# Nanobody edits against a Pseudonocardia DUF222 domain-containing protein

Target sequence: MSPSTNQPLLTPRHLAMLRAVAAGRGEALCGCEPDLLIDGRFCDHLATHELFHAGLIITAEPGPIGRRVAADITDIGRQALTVA

Starting nanobody, numbered sequentially along the chain: QVQLVESGGGLVQAGGSLRLSCAASGITLSDYYNGWYRQAPGKERELVAGITPGIAFTYYADSVKGRFTISRDNAKNTVYLQMNSLKPEDTAVYYCAAKDDPRGEYDYWGQGTQVTVSS

Backbone model:
């Protein structure tokens, strides 16, 4: 069976990023498509987009383009960690 | 103009199955949180199941886990609720809903479809 459906799936990379954000190690670089930093290093751009788009992570506060703010895990994001 | 239309409700005996559908127009469902809610007479509307935009991560109320499955067909712009092992307690009007903000209220609601489970 083809692994491709018409929907992307959570990967181990997504889960590792979620665990790091839940541990308070995440910052977001504000913008239309926020970037995520874990321990000061940029994460994979596609995985970051997917996590923000699905609402599993969110910026802790609004900020102008280019400002770094804390990244937070959402309630739905925490549920993803308990299922995994 | 956004429209969500539920179908598939009806009368079924306990232990039976039903599949609800919610066809959307005016929005692309995969960009939205999609949810099924239900409301029994005299009770508050409650979340039954949800699916996230983009990544199809699904989540369920404890009362339906293992019995109900939410899914989305992006090509048909339709979300489904497969309801198995139905109980009389599942009797309610079932509503499809959509929102684009994880912290916000649901912006769009269907008119609902009645599900009645007889003992």
């Amino acid at each position: 069976m083809s692994p491709s459906t018409n929907q992307p799936l959570l990967t181990p990379r997504h889960l590792a990023m979620l665990r790091a954000v839940a541990a308070g190690r995440g910052e977001a670089l504000c913008g239309c498509e926020p970037d995520l930093l874990i321990d000061g290093r940029f994460c994979d751009h596609l995985a970051t987009h997917e996590l923000f788009h699905a609402g599993l992570i969110i910026t802790a506060e609004p900020g102008p383009i280019g400002r770094r703010v804390a990244a937070d895990i959402t309630d739905i994001g925490r549920q993803a960690l308990t299922v995994a | 103009q956004v429209q969500l239309v539920e179908s598939g409700g009806g009368l079924v005996q306990a232990g039976g199955s039903l599949r609800l559908s919610c066809a959307a127009s005016g929005i692309t469902l995969s960009d939205y949180y999609n949810g099924w809610y239900r409301q029994a007479p005299g009770k508050e509307r409650e979340l039954v199941a949800g699916i996230t935009p983009g990544i199809a991560f699904t989540y369920y109320a404890d009362s339906v886990k293992g019995r109900f499955t939410i899914s989305r067909d992006n090509a048909k712009n339709t979300v489904y609720l497969q309801m198995n092992s139905l109980k009389p307690e599942d009797t309610a009007v079932y509503y499809c809903a959509a929102k684009d903000d994880p912290r916000g209220e649901y912006d769009y609601w269907g008119q609902g479809t009645q599900v009645t489970v007889s003992s």

All structures and binding effects here are predicted, not measured.

## CDR2 and its neighbouring loops

What does the edit A56S do in the binder's CDR2?

Prediction: The variant scores about level with the start, which remains the working design. Ala56 rests against target Gln7, whereas the more polar serine finds no lasting partner. Elsewhere, binder Arg103 gains a salt bridge to target Asp72, without a net benefit.

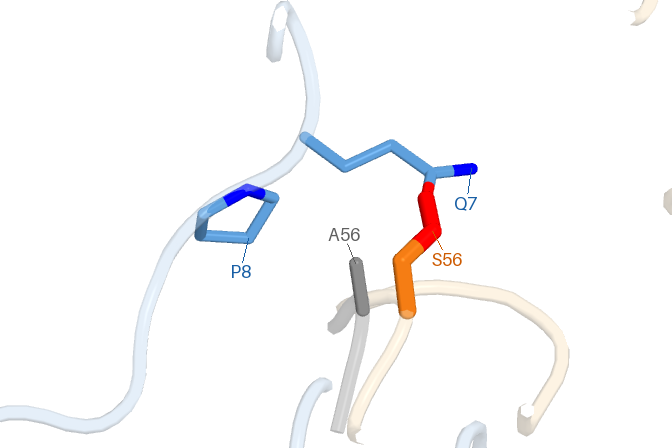
A56S beside target Gln7 and Pro8, with the old side chain gray, the new one orange and target residues blue. These views use one predicted model apiece and draw its polar contacts as dashes; the text follows the consensus of the predictions, so the two can differ.

How does T52V+P102L, in CDR2 and CDR3, fare?

Prediction: It scores far above the start and becomes the working design. Valine replaces threonine's hydroxyl with a methyl, keeping contact with target Ala54 and adding target Ile76. Leu102 touches target Gly55, as proline does. A better nonpolar match is plausible, but neither edit is tested alone.

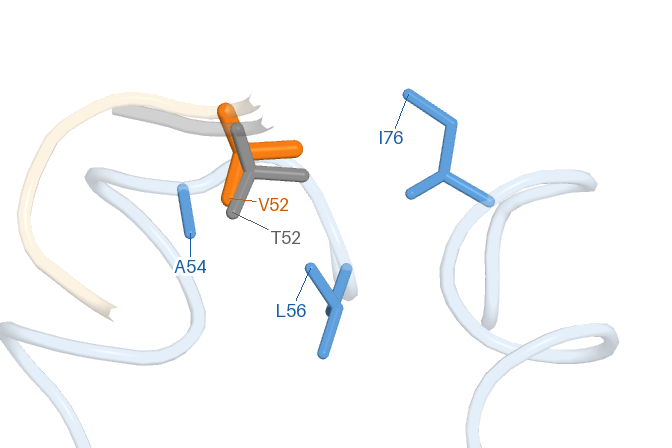
T52V with target Ala54, Leu56 and Ile76.

What follows from I55L+E105K, in the same loops?

Prediction: Computed affinity is higher, and both edits carry forward. Leucine, branching farther from the backbone, keeps target Pro8 and Ala54 while trading target Leu10 for Glu50. Binder position 105 has no stable contact before or after, so leucine's shape may matter, though a charge effect remains possible.

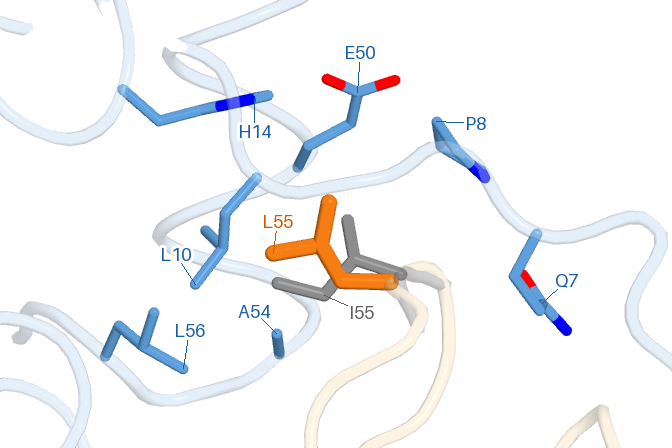
I55L among target Pro8, Leu10, Glu50 and Ala54.

## CDR1 beside target Ile76

What happens when Y33F removes a hydroxyl from CDR1?

Prediction: The variant scores above the working design and replaces it. Tyr33 hydrogen-bonds to the backbone of target Ala54 and Gly55; Phe33 gives up those bonds and leans on target Ile76. Nonpolar packing seems worth more here, perhaps because a buried hydroxyl must first shed its water.

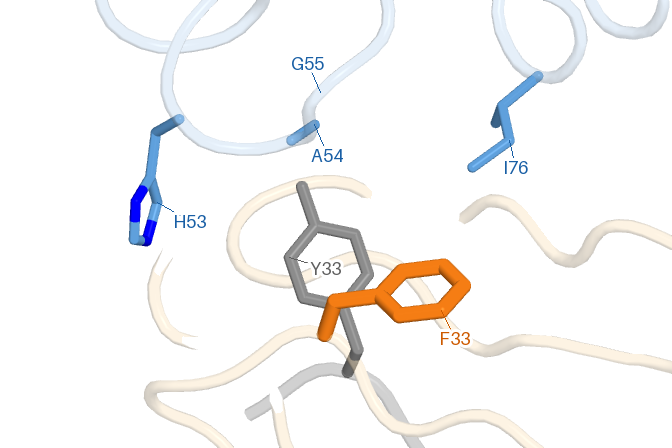
Y33F near target Ala54, Gly55 and Ile76.

## CDR2 between the target's N-terminal loop and helices

What is the effect of V52D+A56I, both in CDR2?

Prediction: Modelled affinity is far lower, and no reliable bound arrangement emerges. In the working design, Val52 meets target Ala54, while Ala56 lies against target Gln7 and Leu9 and shares a backbone hydrogen bond with target Pro8. Burying a charge or crowding that loop could each be responsible.

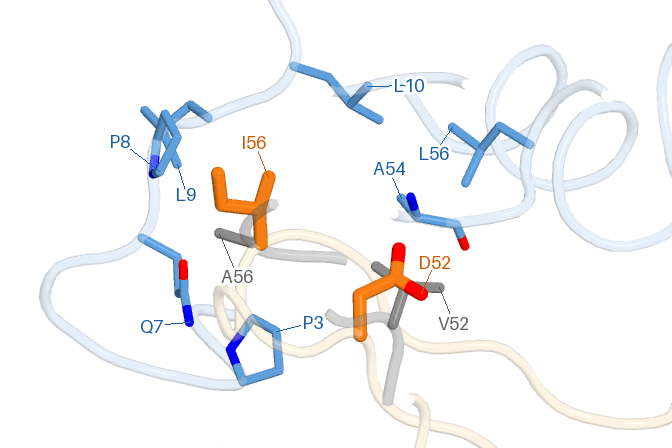
V52D+A56I laid onto the earlier design's pose, near target Gln7, Pro8, Leu9 and Ala54.

How does V52M+R103K, in CDR2 and CDR3, compare?

Prediction: It scores far below the working design and cannot be placed with confidence. Methionine may be too long for valine's spot by target Ala54. Lysine keeps the charge but may not reproduce Arg103's hydrogen bonds to target Thr59 or its packing with target Ile58 and Glu61.

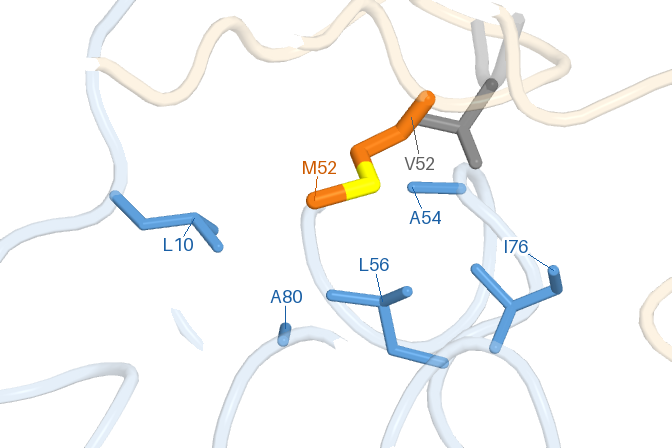
V52M among target Leu10, Ala54, Leu56 and Ile76.

What does A56R+Y59F do within CDR2?

Prediction: Expected affinity is much lower, with the binding geometry uncertain. Arginine puts a long, charged chain where alanine fits along target Gln7 to Leu9. Phenylalanine removes the hydroxyl from a ring touching target Ile76 and Gln79. Either edit could contribute.

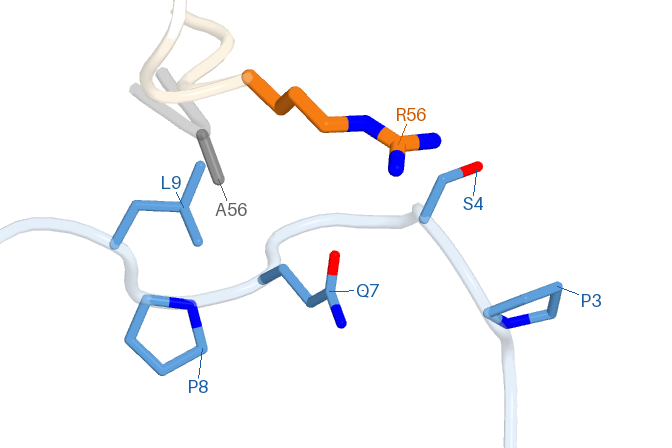
A56R beside target Gln7, Pro8 and Leu9.

And the CDR2 pair L55A+T58I?

Prediction: This variant falls far below the working design, without a dependable pose. Alanine probably cannot fill leucine's space among target Pro8, Glu50 and Ala54. Thr58 only grazes target Gln79, but a bulkier, nonpolar isoleucine may carry its own cost.

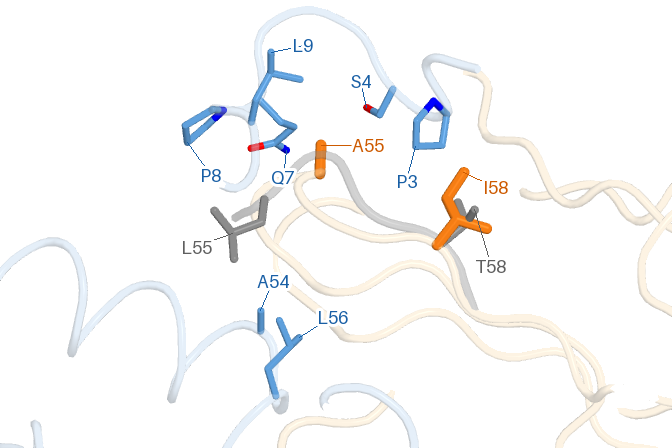
L55A+T58I laid onto the earlier design's pose, near target Gln7, Pro8 and Ala54.

What comes of placing a ring in CDR2 with L55F?

Prediction: The variant scores below the working design. Phe55 keeps target Glu50 and Ala54 and adds target Leu10, His14, Leu51 and Leu56, but leaves target Pro8. Binder Ala56 and Phe57 lose target Leu9 and Leu10, respectively. The ring appears to gain contacts at its neighbours' expense.

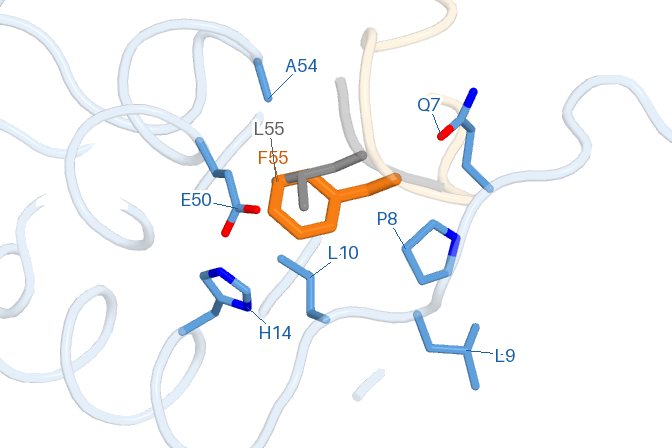
L55F among target Pro8, Leu10, His14, Glu50 and Ala54.

Where does V52W+R103M, in CDR2 and CDR3, land?

Prediction: Far below the working design, with no convincing complex. Tryptophan probably overfills valine's space beside target Ala54, and methionine cannot make arginine's side-chain hydrogen bonds near target Thr59. Their separate costs are unknown.

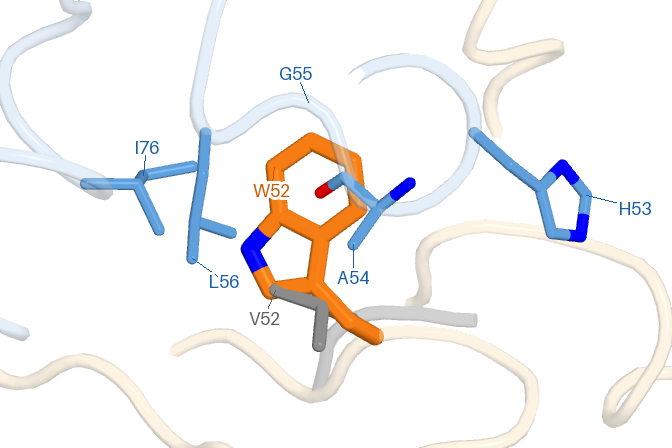
V52W laid onto the earlier design's pose, near target Ala54, Leu56 and Ile76.

## Around the helix end at target His53

What does Y32F+D101N, in CDR1 and CDR3, change?

Prediction: Modelled affinity is higher, and this becomes the working design. Asp101 has no steady contact, whereas Asn101 hydrogen-bonds to the backbone of target His53 and Ala54 and touches target Gly55. Its amide can donate to the carbonyls exposed at a helix end, which may explain the gain. Binder Leu102 shifts onto target Phe52 and His53. Neither ring at binder position 32 holds a target contact, though an indirect effect is possible.

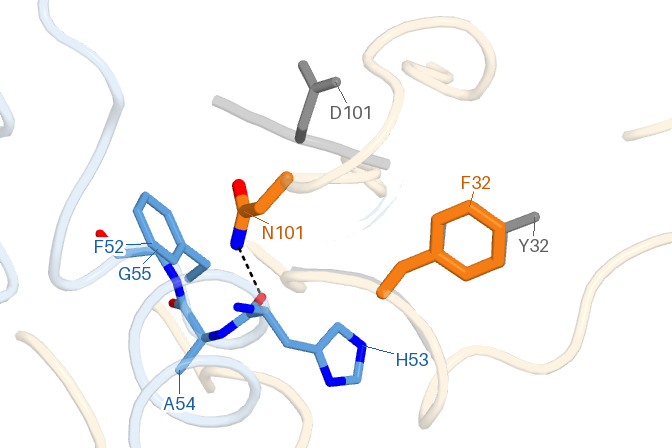
Y32F+D101N with target Phe52, His53, Ala54 and Gly55.

How does D31E+Y59H, in CDR1 and CDR2, perform?

Prediction: It scores below the working design. Asp31 makes a backbone hydrogen bond to target His53, which Glu31 merely brushes. His59 keeps tyrosine's contacts with target Ile76 and Gln79 and adds a hydrogen bond to the latter. The lost bond, or a smaller, more polar ring, may outweigh that addition.

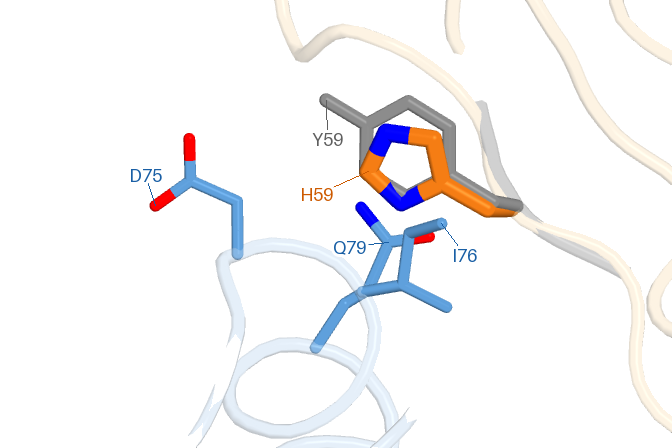
Y59H beside target Asp75, Ile76 and Gln79.

What results from G54A+T58V in CDR2?

Prediction: Computed affinity is far lower, and the pose is unresolved. Gly54 only skims target Gln7, Pro8 and His53, as Thr58 does target Gln79, so these contacts explain little. Glycine may permit a backbone turn that other residues resist.

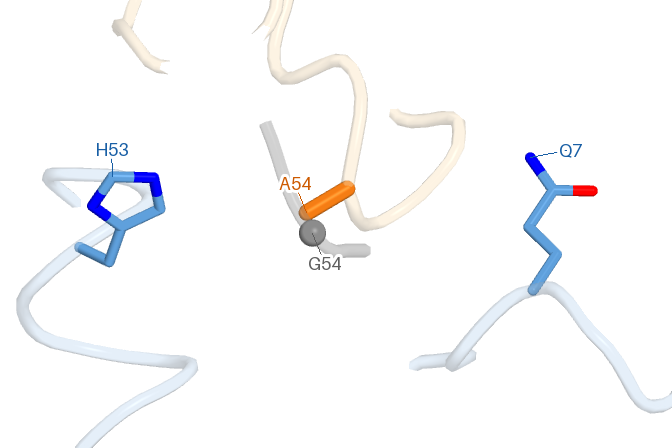
G54A near target Gln7 and His53.

What about L55I+L102Y, in CDR2 and CDR3?

Prediction: The variant comes in below the working design. Ile55 exchanges target Pro8 for Leu10, and binder Ala56 loses target Leu9. Tyr102 keeps target His53, reaches target His49 and hydrogen-bonds to target Glu33, but gives up leucine's contact with target Phe52. Either rearrangement might be the cause.

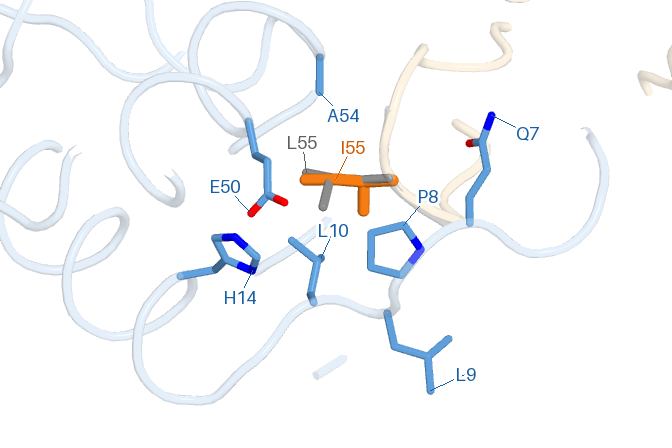
L55I among target Pro8, Leu9, Leu10, Glu50 and Ala54.

How does G54A+N101Q, again in CDR2 and CDR3, compare?

Prediction: Expected affinity is much lower. The new alanine only grazes target Leu9, and binder Pro53 loses target His53 and Ala54. The longer Gln101 touches target Ala54 and Gly55, but Asn101's hydrogen bonds give way to a backbone-to-backbone bond with target His53. Both loops may fit less well.

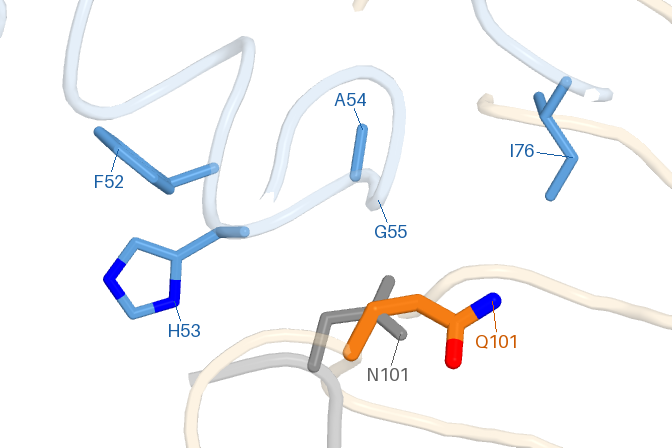
N101Q beside target His53, Ala54 and Gly55.

What happens when G54R+N101D adds charges to these loops?

Prediction: The variant scores far below the working design, and the binder shifts on the target. Arg54 turns glycine's faint contact with target His53 into packing and a hydrogen bond. Asp101 still touches target Gly55 but loses asparagine's bonds to the target backbone. Losing either glycine's flexibility or the amide donor could account for the drop.

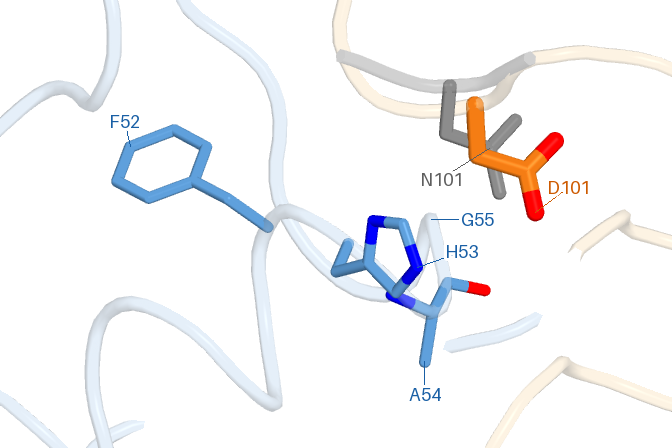
N101D beside target His53, Ala54 and Gly55.

## The whole interface

The best design overall carries Y32F+Y33F+T52V+I55L+D101N+P102L+E105K. Its predicted affinity is far higher than the start's, and its interface is modelled with confidence.

Final sequence: QVQLVESGGGLVQAGGSLRLSCAASGITLSDFFNGWYRQAPGKERELVAGIVPGLAFTYYADSVKGRFTISRDNAKNTVYLQMNSLKPEDTAVYYCAAKDNLRGKYDYWGQGTQVTVSS

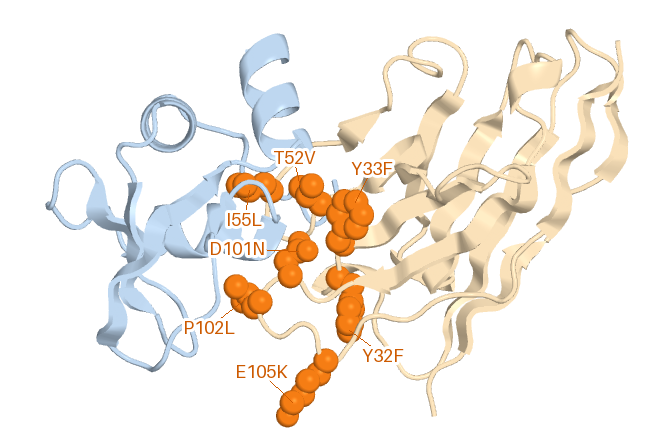
The final complex, with the target pale blue, the binder pale orange and side chains that differ from the start as orange spheres.

## What this target wants from a binder

The predictions favor nonpolar side chains of closely matched size. Binder Val52, Pro53 and Leu55 surround target Ala54, while small Ala56 lies along the target's N-terminal loop. The binder's aromatic Phe33, Phe57 and Tyr59, with framework Leu47, cover target Ile76. At the helix end around target His53, the favored arrangement is a short neutral hydrogen-bond donor, binder Asn101, beside nonpolar Leu102.

Single edits support phenylalanine over tyrosine at binder position 33, and leucine over phenylalanine at 55. Paired edits argue, less directly, against charge or bulk at binder positions 52 and 56, replacing Gly54, shrinking Leu55, and lengthening or charging Asn101. Extra contacts alone do not ensure higher predicted affinity: the predictions favor side chains that fit without displacing their neighbours.